# Designing a nanobody against the bacterial ribonuclease VapC

D57 is an acidic residue on a helix of the target, and the second loop of the binder, CDR2, lies right against it. Around it the target offers a mixed surface: greasy L12 and L13, basic K25 and R69, acidic D16 and E18, and an exposed stretch of backbone from G66 to V71.

The target is ribonuclease VapC from bacteria, and the binder is a nanobody. Residues are numbered straight along each chain as shown, not by an antibody scheme.

Target sequence: MRAVDTNVLVRLLTHDDEAQTRIAKRIIAAGETFVLSTVLLETEWVLRGAYRFAQPDVNSALRALGGLRGVTFEAPDVIAQALDWHQEGMDFADAIHLASAGRCDAFVTFDRKFAKRAKTLAATPIKVL

Starting nanobody: QVQLVESGGGLVQAGGSLRLSCAASGFTGGPILSYWYRQAPGKEREWVAAIMGGGGSTRYADSVKGRFTISRDNAKNTVYLQMNSLKPEDTAVYYCNVLASLRGEEAEFYWGQGTQVTVSA

This is the structural model for those sequences.
Amino acid sequence: MRAVDTNVLVRLLTHDDEAQTRIAKRIIAAGETFVLSTVLLETEWVLRGAYRFAQPDVNSALRALGGLRGVTFEAPDVIAQALDWHQEGMDFADAIHLASAGRCDAFVTFDRKFAKRAKTLAATPIKVL
Amino acid sequence: QVQLVESGGGLVQAGGSLRLSCAASGFTGGPILSYWYRQAPGKEREWVAAIMGGGGSTRYADSVKGRFTISRDNAKNTVYLQMNSLKPEDTAVYYCNVLASLRGEEAEFYWGQGTQVTVSA
């Protein structure tokens, strides 16, 4: 099982460096690829910030990564839930945080906009401070 | 079965325009990510353009930037490459490449058969 960094995923998705893209595709095709949740978080930030991808396009790209043969996410159920909330407009980092908090009694935040949205989407109790 | 069929290639004079099409069939959810590649005689296949998801985000190789436009018609499940200001150096077989996930199956990269573009001086 091999972990890949963010740039491997970015090359695989964007194809903007031909040599590195070819290598990334070969690595993924060999299977046994492990993708950390922190790498997915960074990948979202890079696609949105550096590549200026719209949120629906970033969502589709991350789902595509999770569907690739031979790719395993560190926390597949957490990421799937986070992507569902992200599709509804939640910031991806917020969505991962909330989805990772399933064993907690509450999610505590100062952010009223986040809390309003989260209350309509998640079962985890939200406590606005 | 997933099938990709490229069309719209042909012979054109330098400075001319062509629009390539890539019609996708056999997908239950359609292509997630779509790309155009080309392969000139004696050269390796090279990436030309990408369009992500619903069509809002696009990227281009430097050699075609400003001249080529990738777009997508989701209703027709078709990806296009509008090629303007064509140069003899654009002569190649053009291939559609898509990453798609069928319902209940893993995502895979699929290739079309290619369409020839020839740009005469």

In the starting design, M52 and S57 of CDR2 meet D57, R59 pairs with D16, and F109 of CDR3 covers L12 and K25. E106 and E108, also in CDR3, pair with R69. Each design below alters the running best, and its swaps are kept only if it is predicted to bind better. Structures and binding effects alike are computed, not measured, and could be wrong.

## R59F

What happens when R59, near the end of CDR2, becomes phenylalanine? The swap is predicted to weaken binding, so the starting design remains the running best. R59 forms a salt bridge with the target's D16 and rests on Y51 and F53. The model gives no reliable placement for F59. Phenylalanine carries no charge, so the loss of the pairing with D16 is a likely reason.

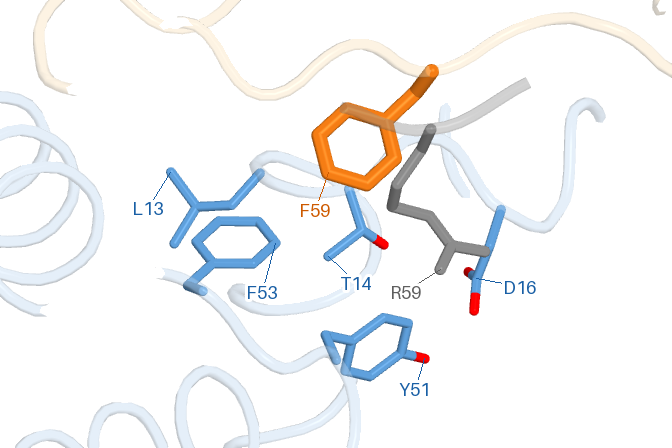
R59F, with the old side chain in gray, the new one in orange and the target's L13, T14, D16, Y51 and F53 in blue. These views use one predicted model apiece and draw its polar contacts as dashes; only those that persist from model to model count as bonds in the text.

## F109L

Can leucine stand in for F109 in CDR3? Predicted affinity decreases, and the swap is dropped. F109 lies against the target's L12 and K25, while L109 has no placement that can be trusted. Leucine is greasy but lacks an aromatic ring, which may be what this spot between a greasy and a basic residue rewards.

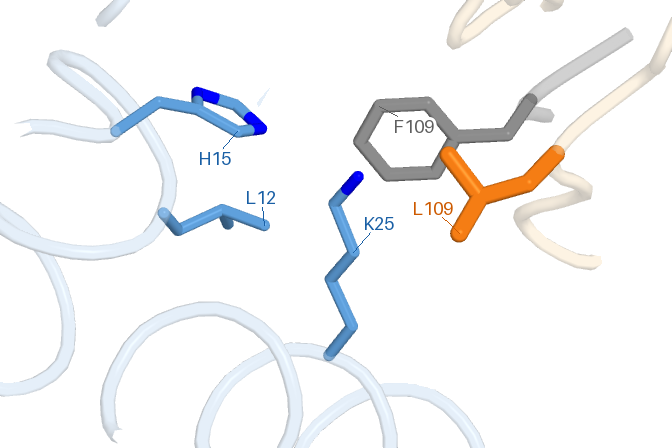
F109L beside the target's L12, H15 and K25.

## N97G

Does N97, at the start of CDR3, need its side chain? With glycine there, the design is predicted to bind worse, and the running best stands. N97 only grazes the target's H15 and K25, and the position of G97 is uncertain. Glycine removes the polar side chain altogether, which probably costs what little contact there is.

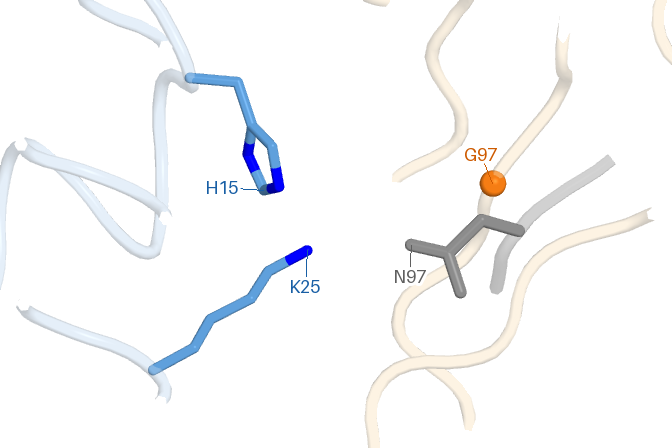
N97G beside the target's H15 and K25.

## G54S/E106R

What if G54 in CDR2 becomes serine while E106 in CDR3 becomes arginine? Together the swaps are predicted to boost binding, and both are carried forward in a new running best. G54 had merely brushed D57; the backbone of S54 now hydrogen-bonds to it, as does that of G56. E106 had paired with R69. R106 instead hydrogen-bonds to the target's backbone at G66, G67, L68 and V71, while E105 takes up a salt bridge with R69. Arginine's long, polar side chain plausibly suits that exposed backbone, but the two swaps are not tested apart.

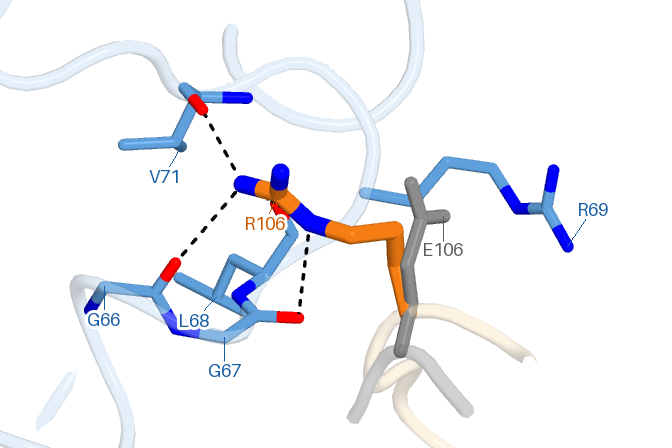
E106R beside the target's G66, G67, L68, R69 and V71.

## G55N

Will the next glycine in CDR2, G55, accept asparagine? Predicted binding is greatly reduced, and G55 stays. It sits close to D57 with only slight contact, and N55 cannot be placed with confidence. Glycine has no side chain, so the added bulk may simply be hard to fit here.

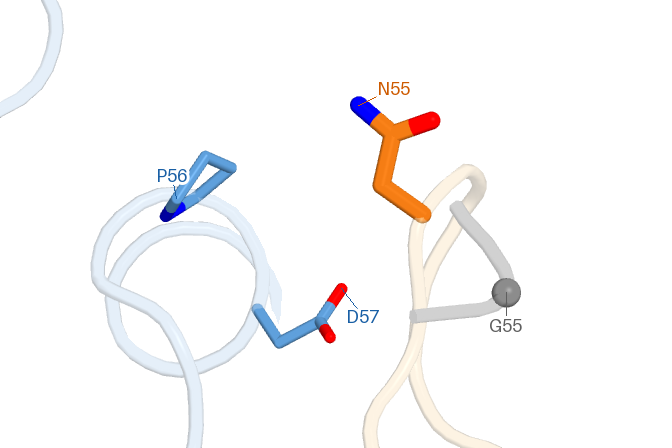
G55N, laid onto the earlier design's pose, beside the target's P56 and D57.

## F109I

How does isoleucine fare at position 109? It is predicted to diminish binding severely, so F109 is retained. The phenylalanine covers L12 and K25; the model is unsure where I109 goes. As with leucine, a greasy side chain without a ring is a poor substitute, which again suggests that aromatic character matters.

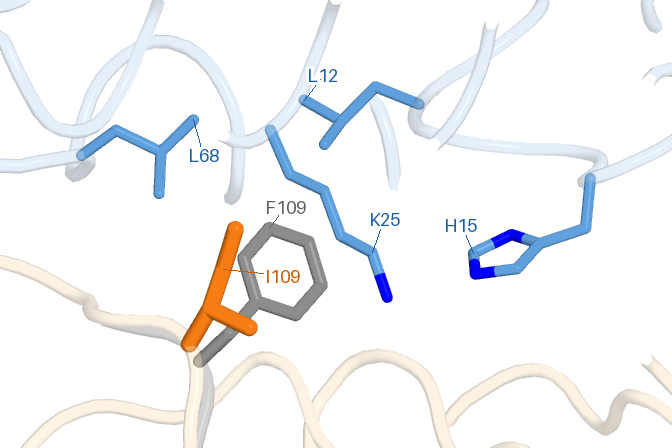
F109I beside the target's L12, H15, K25 and L68.

## L33S

What does a small polar residue do at L33 in CDR1? The design is predicted to bind far worse, and the swap is discarded. L33 makes light contact with the target's L13 and A64, whereas S33 holds no lasting contact. Farther off, G56 loses its backbone hydrogen bond to D57, E105 its salt bridge with R69, and E108 its packing there. Swapping a greasy side chain for a polar one beside L13 and A64 is a plausible cause.

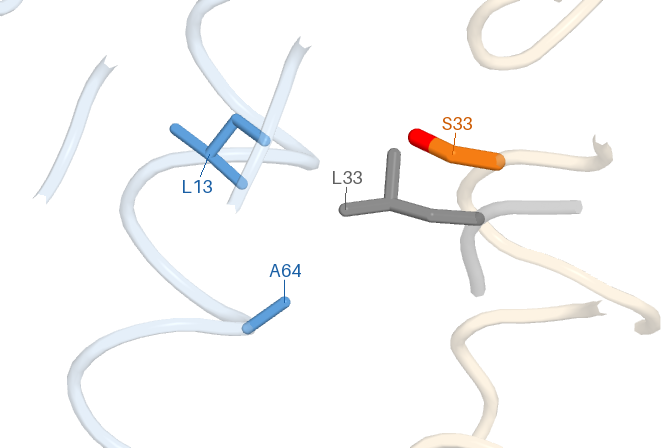
L33S beside the target's L13 and A64.

## G53S/S54D

What if G53 becomes serine and S54 becomes aspartate, side by side in CDR2? Predicted affinity decreases sharply, and neither swap is kept. G53 had touched D57 and S60 lightly, and the backbone of S54 had hydrogen-bonded to D57. Neither new residue is placed reliably. D54 would bring a negative charge near the acidic D57, a likely source of repulsion, though the share of each swap is unknown.

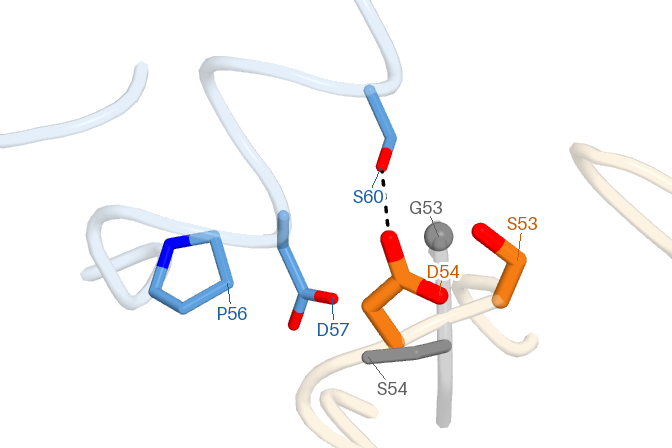
G53S and S54D beside the target's P56, D57 and S60.

## Y35K/L99S

Can Y35 in CDR1 become lysine while L99 in CDR3 becomes serine? This pair is predicted to weaken binding by a large margin, and the running best is unaltered. Y35 hydrogen-bonds through its side chain to the backbone of L13 and packs against L13 and H15; L99 covers L68. The new residues have no dependable positions. Losing an aromatic and a greasy side chain together probably hurts, but nothing here separates the two.

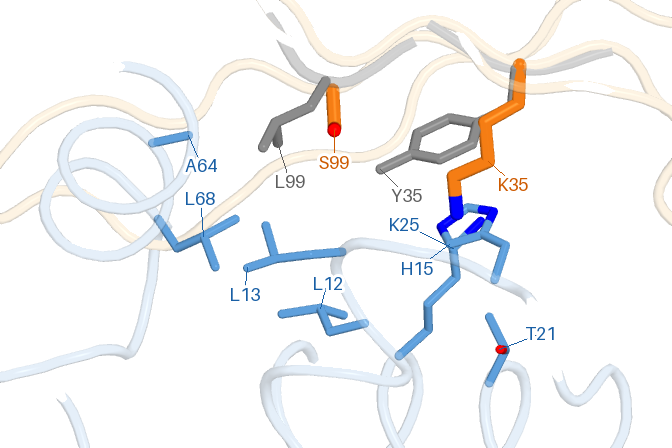
Y35K and L99S, laid onto the earlier design's pose, beside the target's L12, L13, H15, T21, K25, A64 and L68.

## S57T

Does a slightly larger alcohol work at S57 in CDR2? Predicted binding is essentially unchanged, so serine stays. T57 repeats every contact of S57: packing on F53 and D57, hydrogen bonds to D57 from both backbone and side chain, and one to the backbone of A54. Threonine keeps the hydroxyl and adds little bulk, which fits the result. Small gains and losses elsewhere appear to matter little.

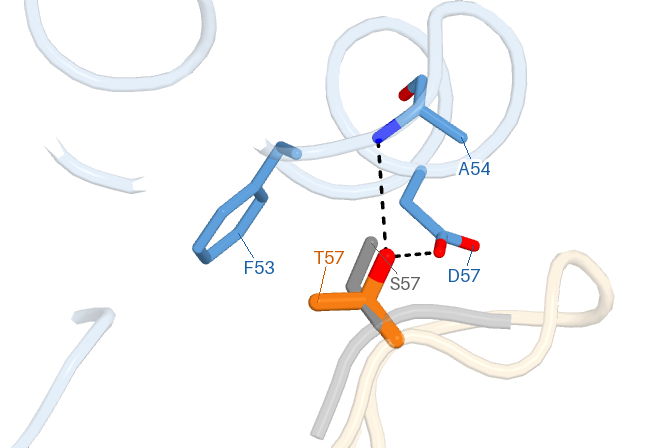
S57T beside the target's F53, A54 and D57.

## N97T

What about threonine at N97? The design is predicted to bind worse, and asparagine is kept. In the running best, N97 hydrogen-bonds to the target's K25; T97 makes no stable contact. P31 and L33 gain some packing, but R106 loses its hydrogen bond to the backbone of G67. Threonine is polar but smaller than asparagine, so it may not reach K25.

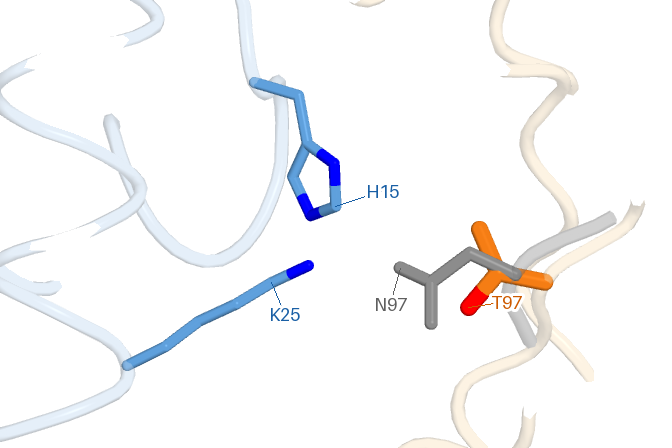
N97T beside the target's H15 and K25.

## G56R

What does a long, charged residue do at G56 in CDR2? Predicted affinity increases, and R56 joins the running best. The backbone hydrogen bond from G56 to D57 disappears, but the backbone of G53 and the side chain of S54 now bond to D57. R56 itself packs on A54, and F109 reaches H15. The extra size, covering surface that glycine leaves bare, is a reasonable explanation.

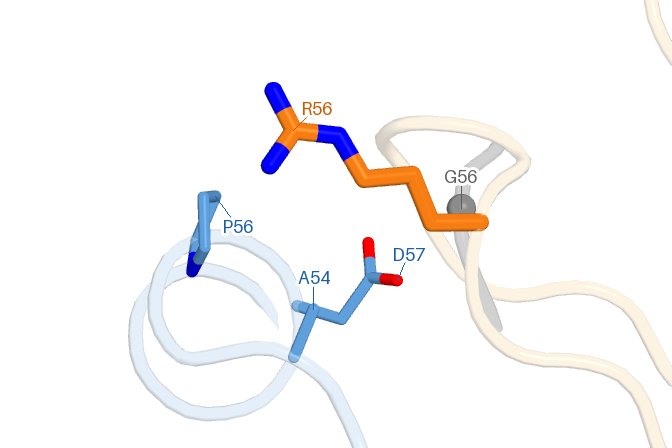
G56R beside the target's A54, P56 and D57.

## M52F

Is phenylalanine a fair replacement for M52 in CDR2? It is predicted to diminish binding strongly, and methionine remains. The local contacts do not explain this: F52 still packs on F53 and D57, and adds L13. Losses lie elsewhere, in the backbone hydrogen bond from G53 to D57, the bond from R106 to the backbone of G67, and the packing of F109 on H15. The bulkier ring may disturb its surroundings.

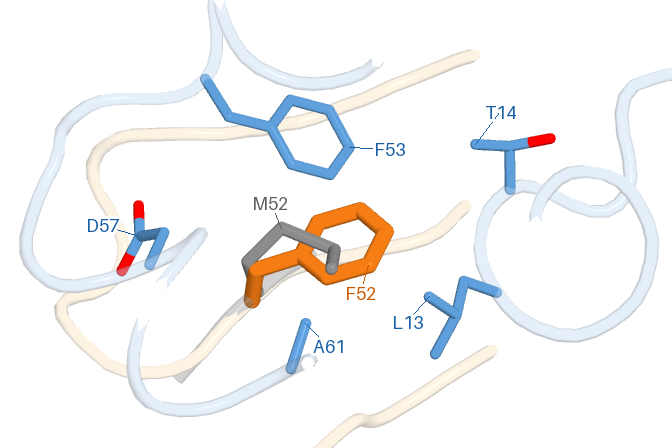
M52F beside the target's L13, T14, F53, D57 and A61.

## I32V

Does trimming I32 in CDR1 to valine make a difference? The design is predicted to bind much worse, so isoleucine stays. Yet I32 only skims S60 and A64, while V32 packs on both. The one recorded loss is the contact between F109 and H15, too little to account for so large a drop.

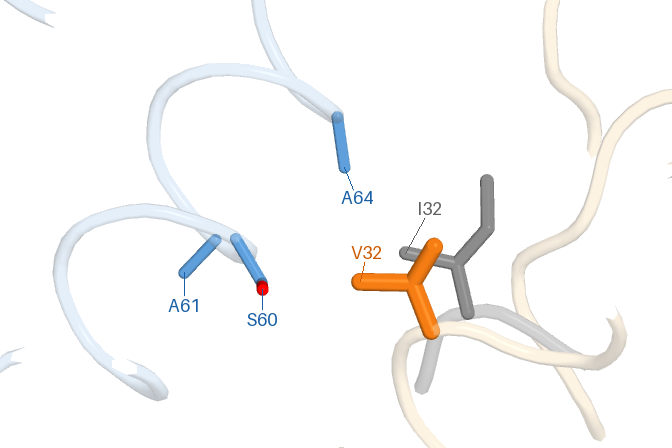
I32V beside the target's S60, A61 and A64.

## G53L

What if G53 in CDR2 becomes leucine? Binding is predicted to improve, and L53 enters the running best. The backbone hydrogen bond from G53 to D57 is lost, though S54 and S57 still bond to D57. In exchange, L53 packs on S60. The larger side chain probably pays its way by covering surface that glycine cannot.

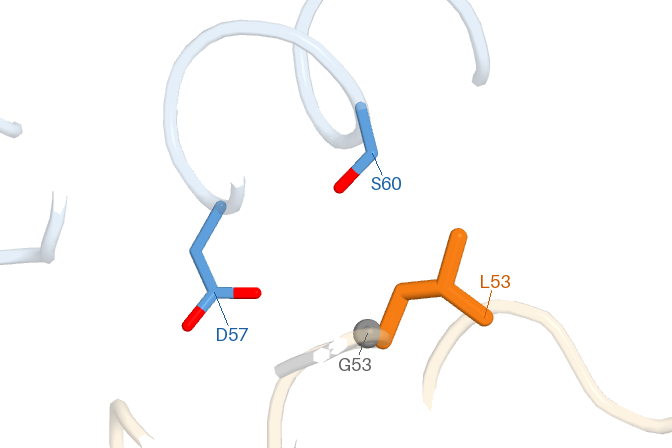
G53L beside the target's D57 and S60.

## I32V/S57T

How do valine at I32 and threonine at S57 do together, now beside L53? Predicted binding is reduced, and both swaps are left out. V32 packs on S60, and T57 keeps all the contacts of S57, but W47 loses packing on D16 and R59 loses packing on F53. On earlier backgrounds S57T alone was neutral and I32V alone was harmful, so I32V is the likelier burden, though this is not proven.

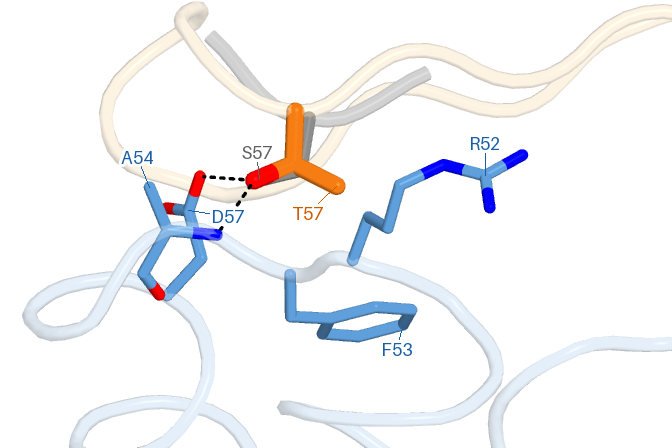
S57T beside the target's R52, F53, A54 and D57.

## M52F, beside L53

Does M52F behave differently now that position 53 is leucine? This time predicted binding is about the same, so M52 stays in place. F52 packs on F53, D57 and A61, and I32 now packs on A64. The bonds of R106 and the contact of F109 with H15, disturbed when G53 was present, now hold. The effect of the ring seems to depend on its neighbours.

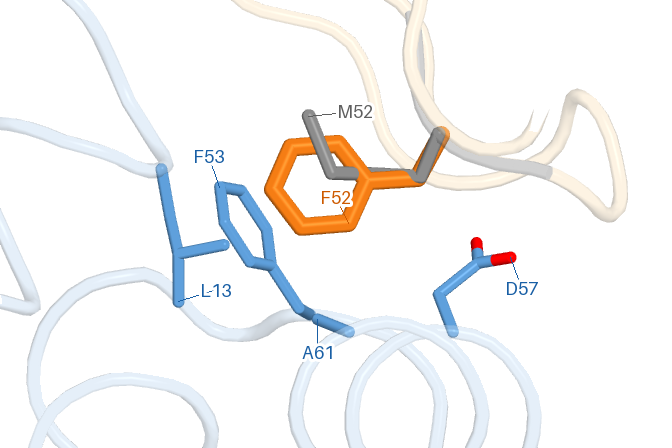
M52F beside the target's L13, F53, D57 and A61.

## The final design

The last running best is the overall best. It carries G53L, G54S, G56R and E106R, and is predicted to bind far better than the starting design.

Final nanobody: QVQLVESGGGLVQAGGSLRLSCAASGFTGGPILSYWYRQAPGKEREWVAAIMLSGRSTRYADSVKGRFTISRDNAKNTVYLQMNSLKPEDTAVYYCNVLASLRGERAEFYWGQGTQVTVSA

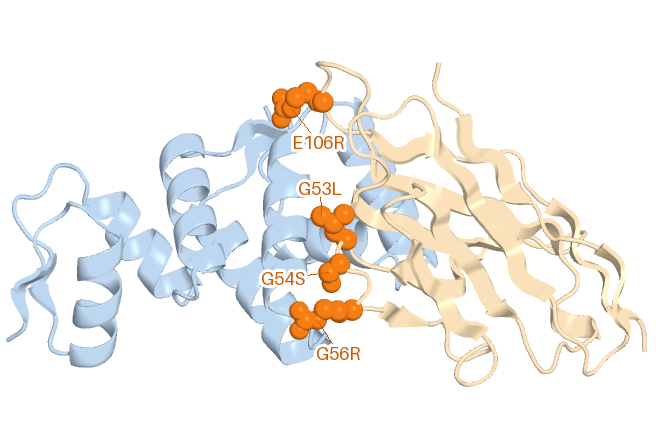
The whole final complex, with the target in pale blue, the binder in pale orange and the side chains that differ from the start as orange spheres.

## What this target wants from a binder

The predictions favor a CDR2 that surrounds D57 with small polar groups and covers the surface beside it. Serine at 54 and serine or threonine at 57 serve D57, while L53 and R56 add cover over S60 and A54. Not every glycine should be filled, since G55 tolerates asparagine badly. An acid at 54 looks unwise next to D57, though it was tried only together with G53S.

Over the backbone from G66 to V71, a long polar side chain such as R106 looks well suited, with E105 and E108 pairing with R69. Its benefit is not separated from that of G54S.

Position 109 calls for an aromatic ring over L12 and K25, as both leucine and isoleucine fall short. N97 is best left as asparagine for K25, and R59 should keep its positive charge for D16. Greasy L33 should not become serine. Y35 and L99 also look worth keeping, though they were changed only together.

Two positions call for caution. I32 is best left alone even though its contacts do not show why, and M52F ranges from harmful to neutral depending on what sits at 53. Here, counting local contacts is not enough to foresee a predicted outcome.